The target is a KTSC domain-containing protein from Pseudomonadota.

Target sequence: MPSTSIREARYDPDTRILSVWFRASGLRYDYDDVPPEIYAAYKSAFSKGRFFNAFIRDHYKYRRHR

Starting binder sequence: MSLQELIEKLIQMLMDFMDKYEELEGDKKKREKLFDSFAKEAIALLKEMIEKFPGQFDKSAKETLEYLVKDIIKYGDKYAKEFEELLNEIINQ

Predicted starting complex, target first:
Amino acid sequence: MPSTSIREARYDPDTRILSVWFRASGLRYDYDDVPPEIYAAYKSAFSKGRFFNAFIRDHYKYRRHR
Amino acid sequence: MSLQELIEKLIQMLMDFMDKYEELEGDKKKREKLFDSFAKEAIALLKEMIEKFPGQFDKSAKETLEYLVKDIIKYGDKYAKEFEELLNEIINQ
């Protein structure tokens, strides 16, 4: 699995929005309806970028935050 | 182990499987053997969740397990019916 370099991620459990800032672009993307189980596994993952690519990038609707 | 910890374990097993599967690109026999081993362990884990935590799957757990099962069955049809039956049992609680 190719790795994506993530600078920072924040999760709001009330809205279930996962916000991800990518290191290369500096851009923030918000991912909708991310279950807390997925976020908990993301936090525990040795490689956050590989986890993101495998379980988040193509599983949830998203938008670029402005 | 709690239900949450079992779900996290399944996610880690799937990630490890996916990495090894990618490394075996072009080797159909080894990929099939790898999937057989992973699928049997994943099925056992789903059965453990059902046995130990009957009626304890909230909406979030059901959504997570549905996505995981859908990802898993893309790797082969051999176990797809068994995975789908276990998922349906979880979802219909």
């Amino acid at each position: 699995m190719p790795s994506t370099s993530i600078r920072e991620a924040r999760y709001d459990p009330d809205t279930r929005i996962l916000s991800v800032w990518f290191r290369a672009s500096g851009l923030r993307y918000d991912y909708d309806d991310v279950p807390p189980e997925i976020y908990a596994a993301y936090k525990s993952a040795f490689s956050k970028g590989r986890f993101f690519n495998a379980f988040i990038r193509d599983h949830y609707k998203y938008r670029r935050h402005r | 182990m709690s239900l949450q910890e079992l779900i996290e374990k399944l996610i880690q097993m799937l990630m490890d499987f996916m990495d090894k599967y990618e490394e075996l690109e072009g080797d159909k026999k080894k990929r099939e053997k790898l999937f057989d081993s992973f699928a049997k362990e994943a099925i056992a884990l789903l059965k453990e969740m059902i046995e130990k935590f009957p009626g304890q799957f909230d909406k979030s757990a059901k959504e997570t397990l549905e996505y995981l099962v859908k990802d898993i069955i893309k790797y082969g049809d051999k176990y797809a019916k068994e995975f789908e039956e276990l998922l349906n049992e979880i979802i219909n609680q």

All structures and binding outcomes described here are computational predictions, and none has been measured.

In round 1, Ile11Val, in helix 1 of the binder, is predicted to render it less potent at binding the target than the starting design. Ile11 rests against the target's Ala41, Phe51 and Phe55, and valine reaches the same three residues. The contacts alone therefore do not explain the loss, although a side chain one carbon smaller probably fills this hydrophobic patch less snugly. The starting design remains the running best.

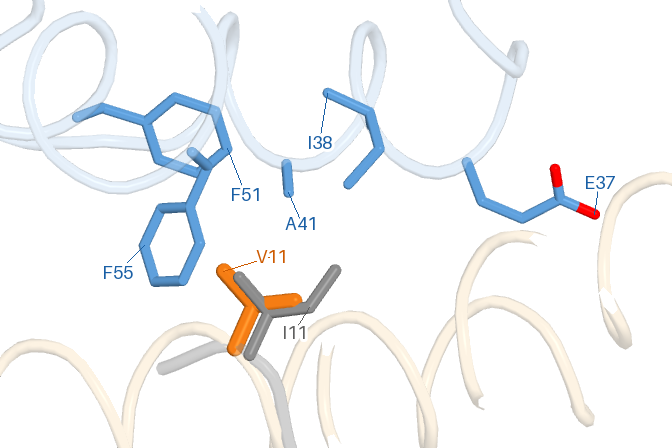
Ile11Val is shown with the old side chain in gray, the new one in orange, and target residues Glu37, Ile38, Ala41, Phe51 and Phe55 in blue. Here and below, any dashes link polar atoms that lie close in one sampled model; the text counts only contacts that most of the models share.

Round 2 tests Gln4Phe, near the start of helix 1, and for this variant we would expect stronger binding than the running best's. Glutamine only grazes the target's Ala40, whereas phenylalanine lies against Pro36, Glu37 and Ala40. The ring plausibly helps by covering the nonpolar parts of these residues. Elsewhere, the binder's Glu8 gains contact with target Ala41, and its Ile11 with target Glu37 and Ile38. Binder Glu63 loses a salt bridge to target Arg16, and binder Thr64 loses contact with target Glu37. Gln4Phe is carried forward.

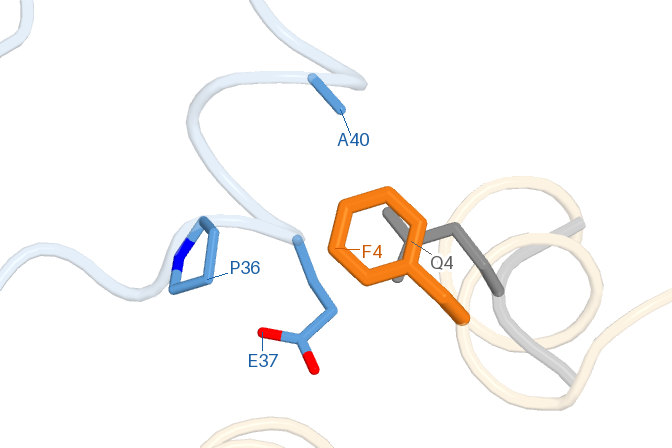
Gln4Phe is shown with target residues Pro36, Glu37 and Ala40.

The Ile11Glu variant of round 3 is predicted to leave the binder far less able to bind the target. In the running best, Ile11 sits among the target's Glu37, Ile38, Ala41, Phe51 and Phe55. With glutamate there, the complex cannot be modelled reliably, so no new contacts can be assigned. A likely cause is the cost of burying a carboxylate among hydrophobic side chains and next to another acid. Ile11 is kept.

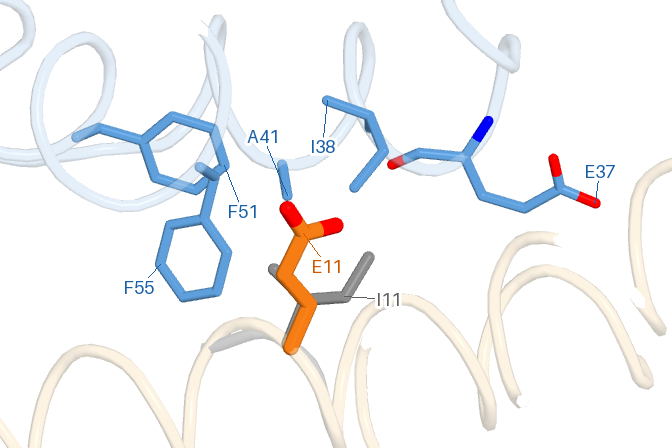
Ile11Glu is laid onto the earlier design's pose, with target residues Glu37, Ile38, Ala41, Phe51 and Phe55.

In round 4, Met18Ala, further along helix 1, is computed to make the binder much less potent than the running best. Met18 touches the target's Phe55 in that design, while the alanine variant has no dependable bound arrangement. Methionine is long and flexible enough to fit against an aromatic ring, and a lone methyl group presumably falls short. The substitution is dropped.

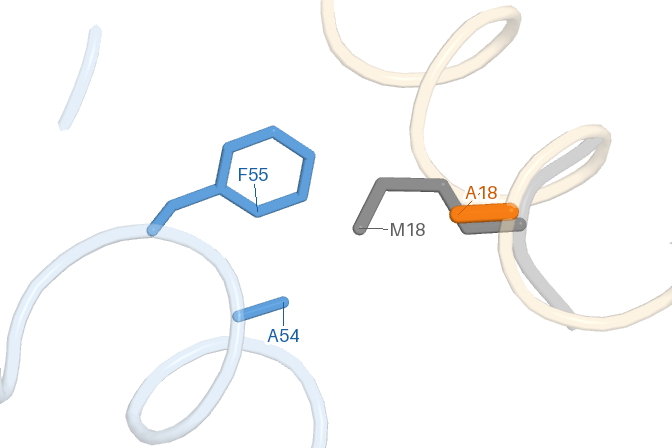
Met18Ala is shown with target residues Ala54 and Phe55.

For Glu8Met, the helix 1 substitution of round 5, we would expect binding to be weaker than the running best's. Glu8 lies across the target's Ala40 and Ala41 and forms a hydrogen bond with its Ser44. Methionine retains only the Ala40 contact. The site appears to suit a side chain that combines a nonpolar stem with a polar tip, and Glu8 stays.

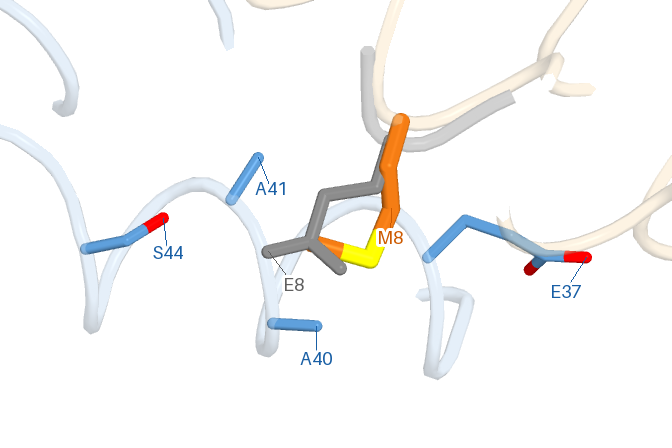
Glu8Met is shown with target residues Glu37, Ala40, Ala41 and Ser44.

Round 6 introduces Glu8Ala, which is expected to leave the binder much less able to bind. Alanine only brushes the target's Glu37 and Ala41, giving up both the packing against Ala40 and Ala41 and the bond to Ser44. The binder's Ser60 also switches its hydrogen bond from target Glu37 to Arg16, and binder Asp58 is no longer near that glutamate. Alanine preserves even less packing than methionine, which may account for the larger loss. The running best is unchanged.

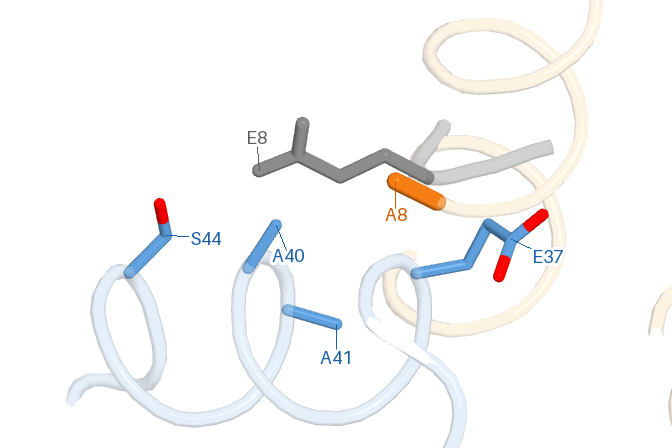
Glu8Ala is shown with target residues Glu37, Ala40, Ala41 and Ser44.

In round 7, Asp19Tyr, in helix 1, is predicted to render the binder less potent than the running best. Asp19 forms a salt bridge with the target's Arg50, whereas tyrosine leans against Arg50 and Met1. Touching more residues brings no predicted benefit here, perhaps because a bulky ring is a poor match for this charged part of the target. Asp19 is retained.

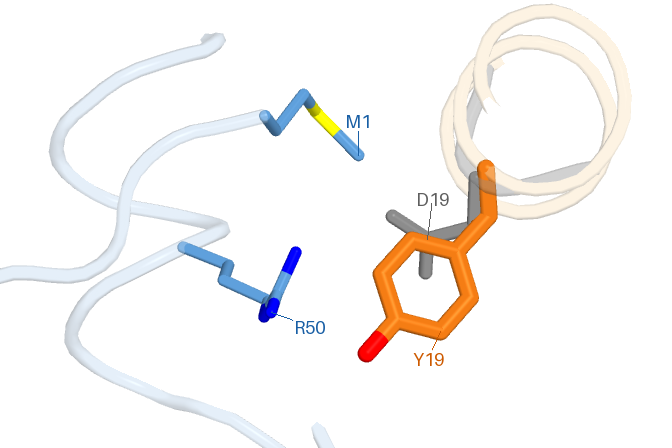
Asp19Tyr is shown with target residues Met1 and Arg50.

For the Met18Val variant of round 8, the expected binding is far weaker than the running best's. Methionine reaches the target's Phe55, but with valine, as with alanine, the binder cannot be placed on the target with any certainty. Hydrophobic character alone thus seems insufficient. Valine is short and branches next to the backbone, which limits its reach and also makes it less favorable in a helix. Met18 stays.

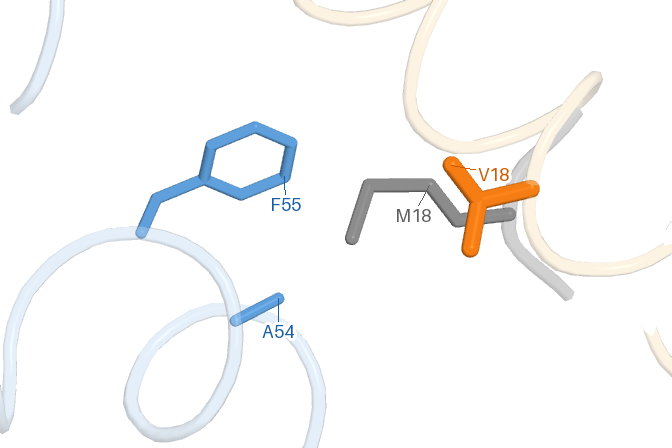
Met18Val is shown with target residues Ala54 and Phe55.

The round 9 substitution, Asp19Trp, is modelled as leaving the binder less able to bind the target. Tryptophan rests on the target's Arg50 in place of the aspartate's salt bridge. Aromatic rings can pair favorably with arginine, but both rings tried here fare worse than aspartate, suggesting that the position prefers a smaller polar side chain. The substitution is not kept.

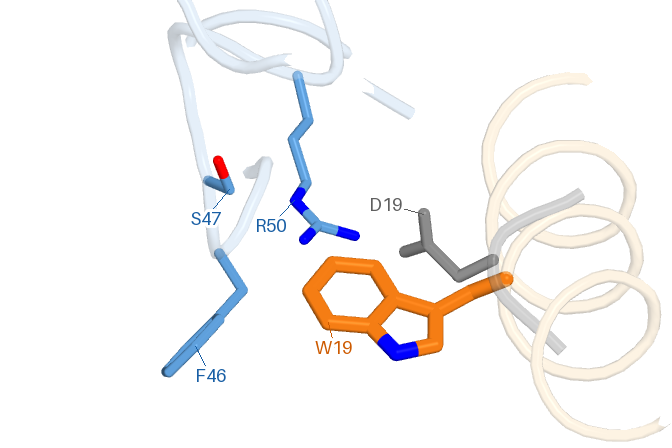
Asp19Trp is shown with target residues Phe46, Ser47 and Arg50.

In round 10, Ile91Leu, in helix 4, is predicted to make the binder more potent than the running best. Neither isoleucine nor leucine makes a lasting contact with the target, so the interface offers no explanation. Leucine generally favors helices and might improve the binder's own packing, but this is conjecture. Ile91Leu is carried forward alongside Gln4Phe.

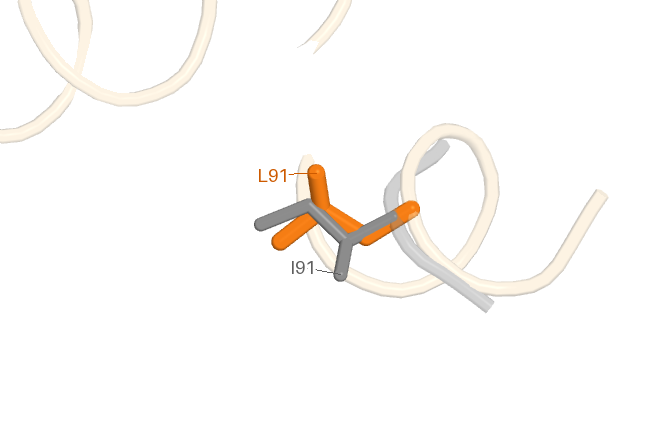
Ile91Leu is shown, with no target residue close enough to be drawn.

Round 11 tests Ile7Arg, in helix 1, for which we would expect binding on par with the running best's. Ile7 lies against the target's Glu37, and arginine keeps that contact while adding a salt bridge to it. New hydrogen bonds join binder Gln12 to target Ser44 and binder Tyr67 to target Tyr60, and binder Met18 meets target Ala54. Meanwhile, the bonds from binder Glu8 to target Ser44 and from binder Ser60 to target Glu37 disappear, and binder Asp58 is no longer close to Glu37. These changes may roughly cancel, so a new salt bridge need not be a net gain. Ile7 is retained.

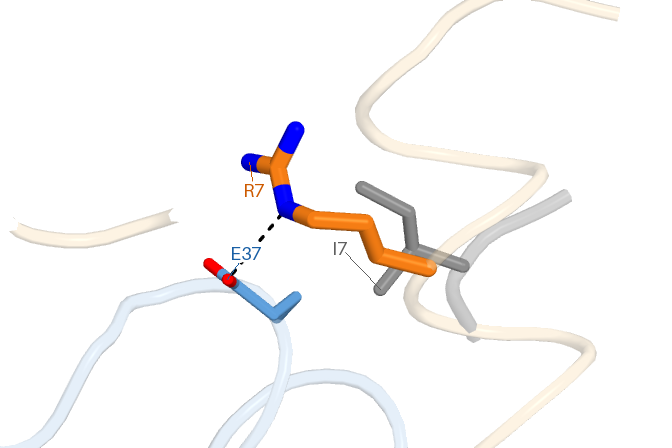
Ile7Arg is shown with target residue Glu37.

The Glu66Arg variant of round 12, altered in helix 3, is predicted to leave the binder less able to bind. Neither side chain engages the target consistently, but contacts shift elsewhere. Binder Ser60 trades its hydrogen bond with target Glu37 for one with Arg16, and binder Tyr67 and Asp71 gain hydrogen bonds to target His59, the former through the histidine's backbone. Binder Glu8 loses its bond to target Ser44, and binder Asp58 no longer sits near target Glu37. The charge reversal may act indirectly, though these mixed changes identify no clear cause. Glu66 stays.

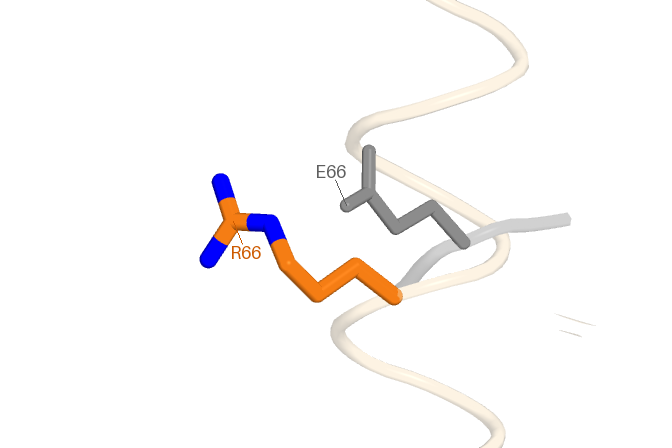
Glu66Arg is shown, with no target residue near enough to appear.

In round 13, Asp71Met, also in helix 3, is computed to render the binder far more potent than the running best. Although Asp71 bonds to the target's His59 in the starting design, it has no stable partner on the target in the running best. Methionine reaches target Phe55, a ring also contacted by the binder's Ile11, Leu14, Met15 and Leu68. Replacing a charge with a flexible nonpolar side chain probably extends the hydrophobic cluster around that ring. Asp71Met joins Gln4Phe and Ile91Leu in the running best.

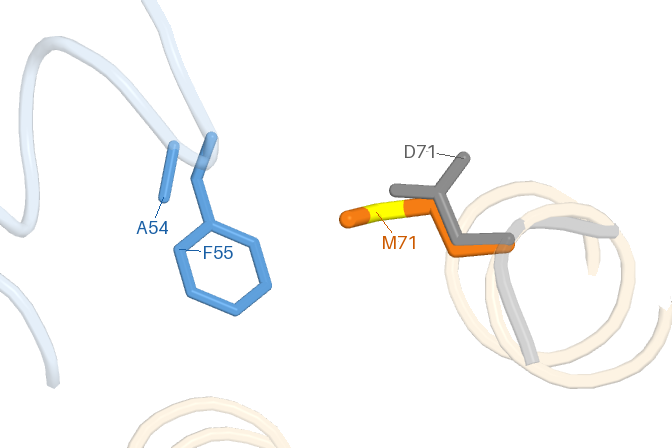
Asp71Met is shown with target residues Ala54 and Phe55.

For Phe4Trp, in round 14, we would expect much weaker binding than the running best's. Phe4 covers the target's Pro36, Glu37 and Ala40, while the tryptophan variant yields no trustworthy model of the complex. Taken with the result for glutamine, this suggests that the site rewards a nonpolar ring of limited size and cannot easily accommodate the larger indole. Phe4 is kept.

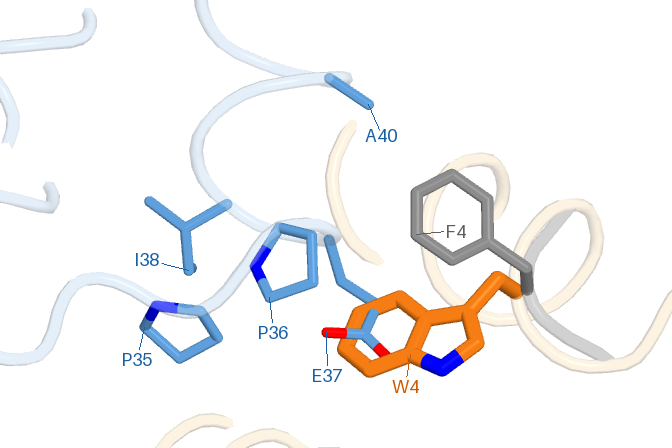
Phe4Trp is laid onto the earlier design's pose, with target residues Pro35, Pro36, Glu37, Ile38 and Ala40.

Round 15 introduces Asp19Gln, which is predicted to leave the binder about as able to bind as the running best. The salt bridge to the target's Arg50 is lost, and glutamine makes only glancing contact with Met1 and Arg50. That bridge therefore appears dispensable, and the losses with tyrosine and tryptophan more likely reflect their bulk or aromatic character than the missing charge. With no predicted gain, Asp19 remains.

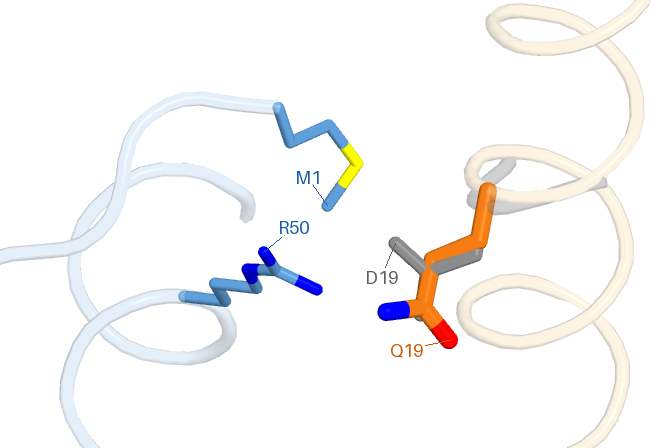
Asp19Gln is shown with target residues Met1 and Arg50.

In round 16, Tyr67Leu, in helix 3, is modelled as making the binder about as potent as the running best. Tyr67 contacts the target's Ile38, Phe55 and His59 and forms a hydrogen bond with the Phe55 backbone, whereas leucine touches only His59. The contacts do not explain why so little changes, but the tyrosine's extra interactions seem to add little overall. Tyr67 is retained.

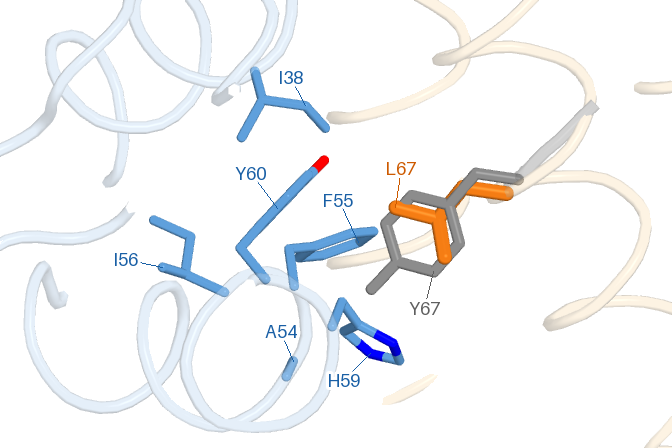
Tyr67Leu is shown with target residues Ile38, Ala54, Phe55, Ile56, His59 and Tyr60.

For the Asp58Thr variant of round 17, changed in the loop before helix 3, the expected binding is on par with the running best's. Asp58 places a negative charge near the target's Glu37, and neutral threonine merely skims that residue. Any repulsion between the two acids is probably mild, perhaps because water screens it. The running best is unchanged.

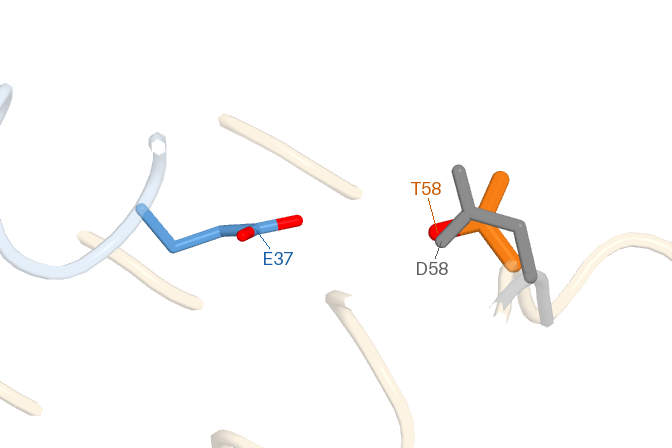
Asp58Thr is shown with target residue Glu37.

The best design overall carries Gln4Phe, Asp71Met and Ile91Leu, and is predicted to bind far more strongly than the starting design, with a confidently modelled interface.

Final binder sequence: MSLFELIEKLIQMLMDFMDKYEELEGDKKKREKLFDSFAKEAIALLKEMIEKFPGQFDKSAKETLEYLVKMIIKYGDKYAKEFEELLNEILNQ

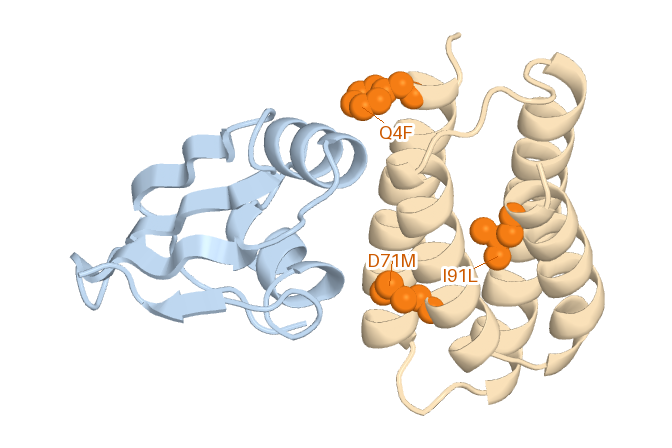
The whole final complex is shown with the target in pale blue, the binder in pale orange, and the side chains that differ from the start as orange spheres.

The predictions favor a binder whose helices 1 and 3 present a closely fitted hydrophobic face to the target's Ile38, Ala41, Phe51 and especially Phe55. On the binder, this calls for isoleucine at position 11 and long, flexible nonpolar side chains such as methionine at positions 18 and 71. Met71 contacts target Phe55, while Met18 contacts either Phe55 or, in the final design, target Met1. The binder's Leu14, Met15 and Leu68 complete the cluster, although they are not varied here. Beside it, the predictions favor phenylalanine at binder position 4, over the target's Pro36, Glu37 and Ala40, and glutamate at position 8, spanning the target's Ala40, Ala41 and Ser44. Away from the interface, leucine is preferred to isoleucine at position 91 and glutamate to arginine at position 66, for reasons that remain unclear.

Binder position 19 accepts a modest polar side chain, either aspartate or glutamine, and positions 7, 58 and 67 each tolerate the one alternative tried. Neither adding a salt bridge to target Glu37 nor removing a like charge near it improves predicted binding. The changes to avoid, according to the predictions, are an acidic or smaller side chain at position 11, a short one at position 18, methionine or especially alanine at position 8, tryptophan at position 4, and a large aromatic ring at position 19.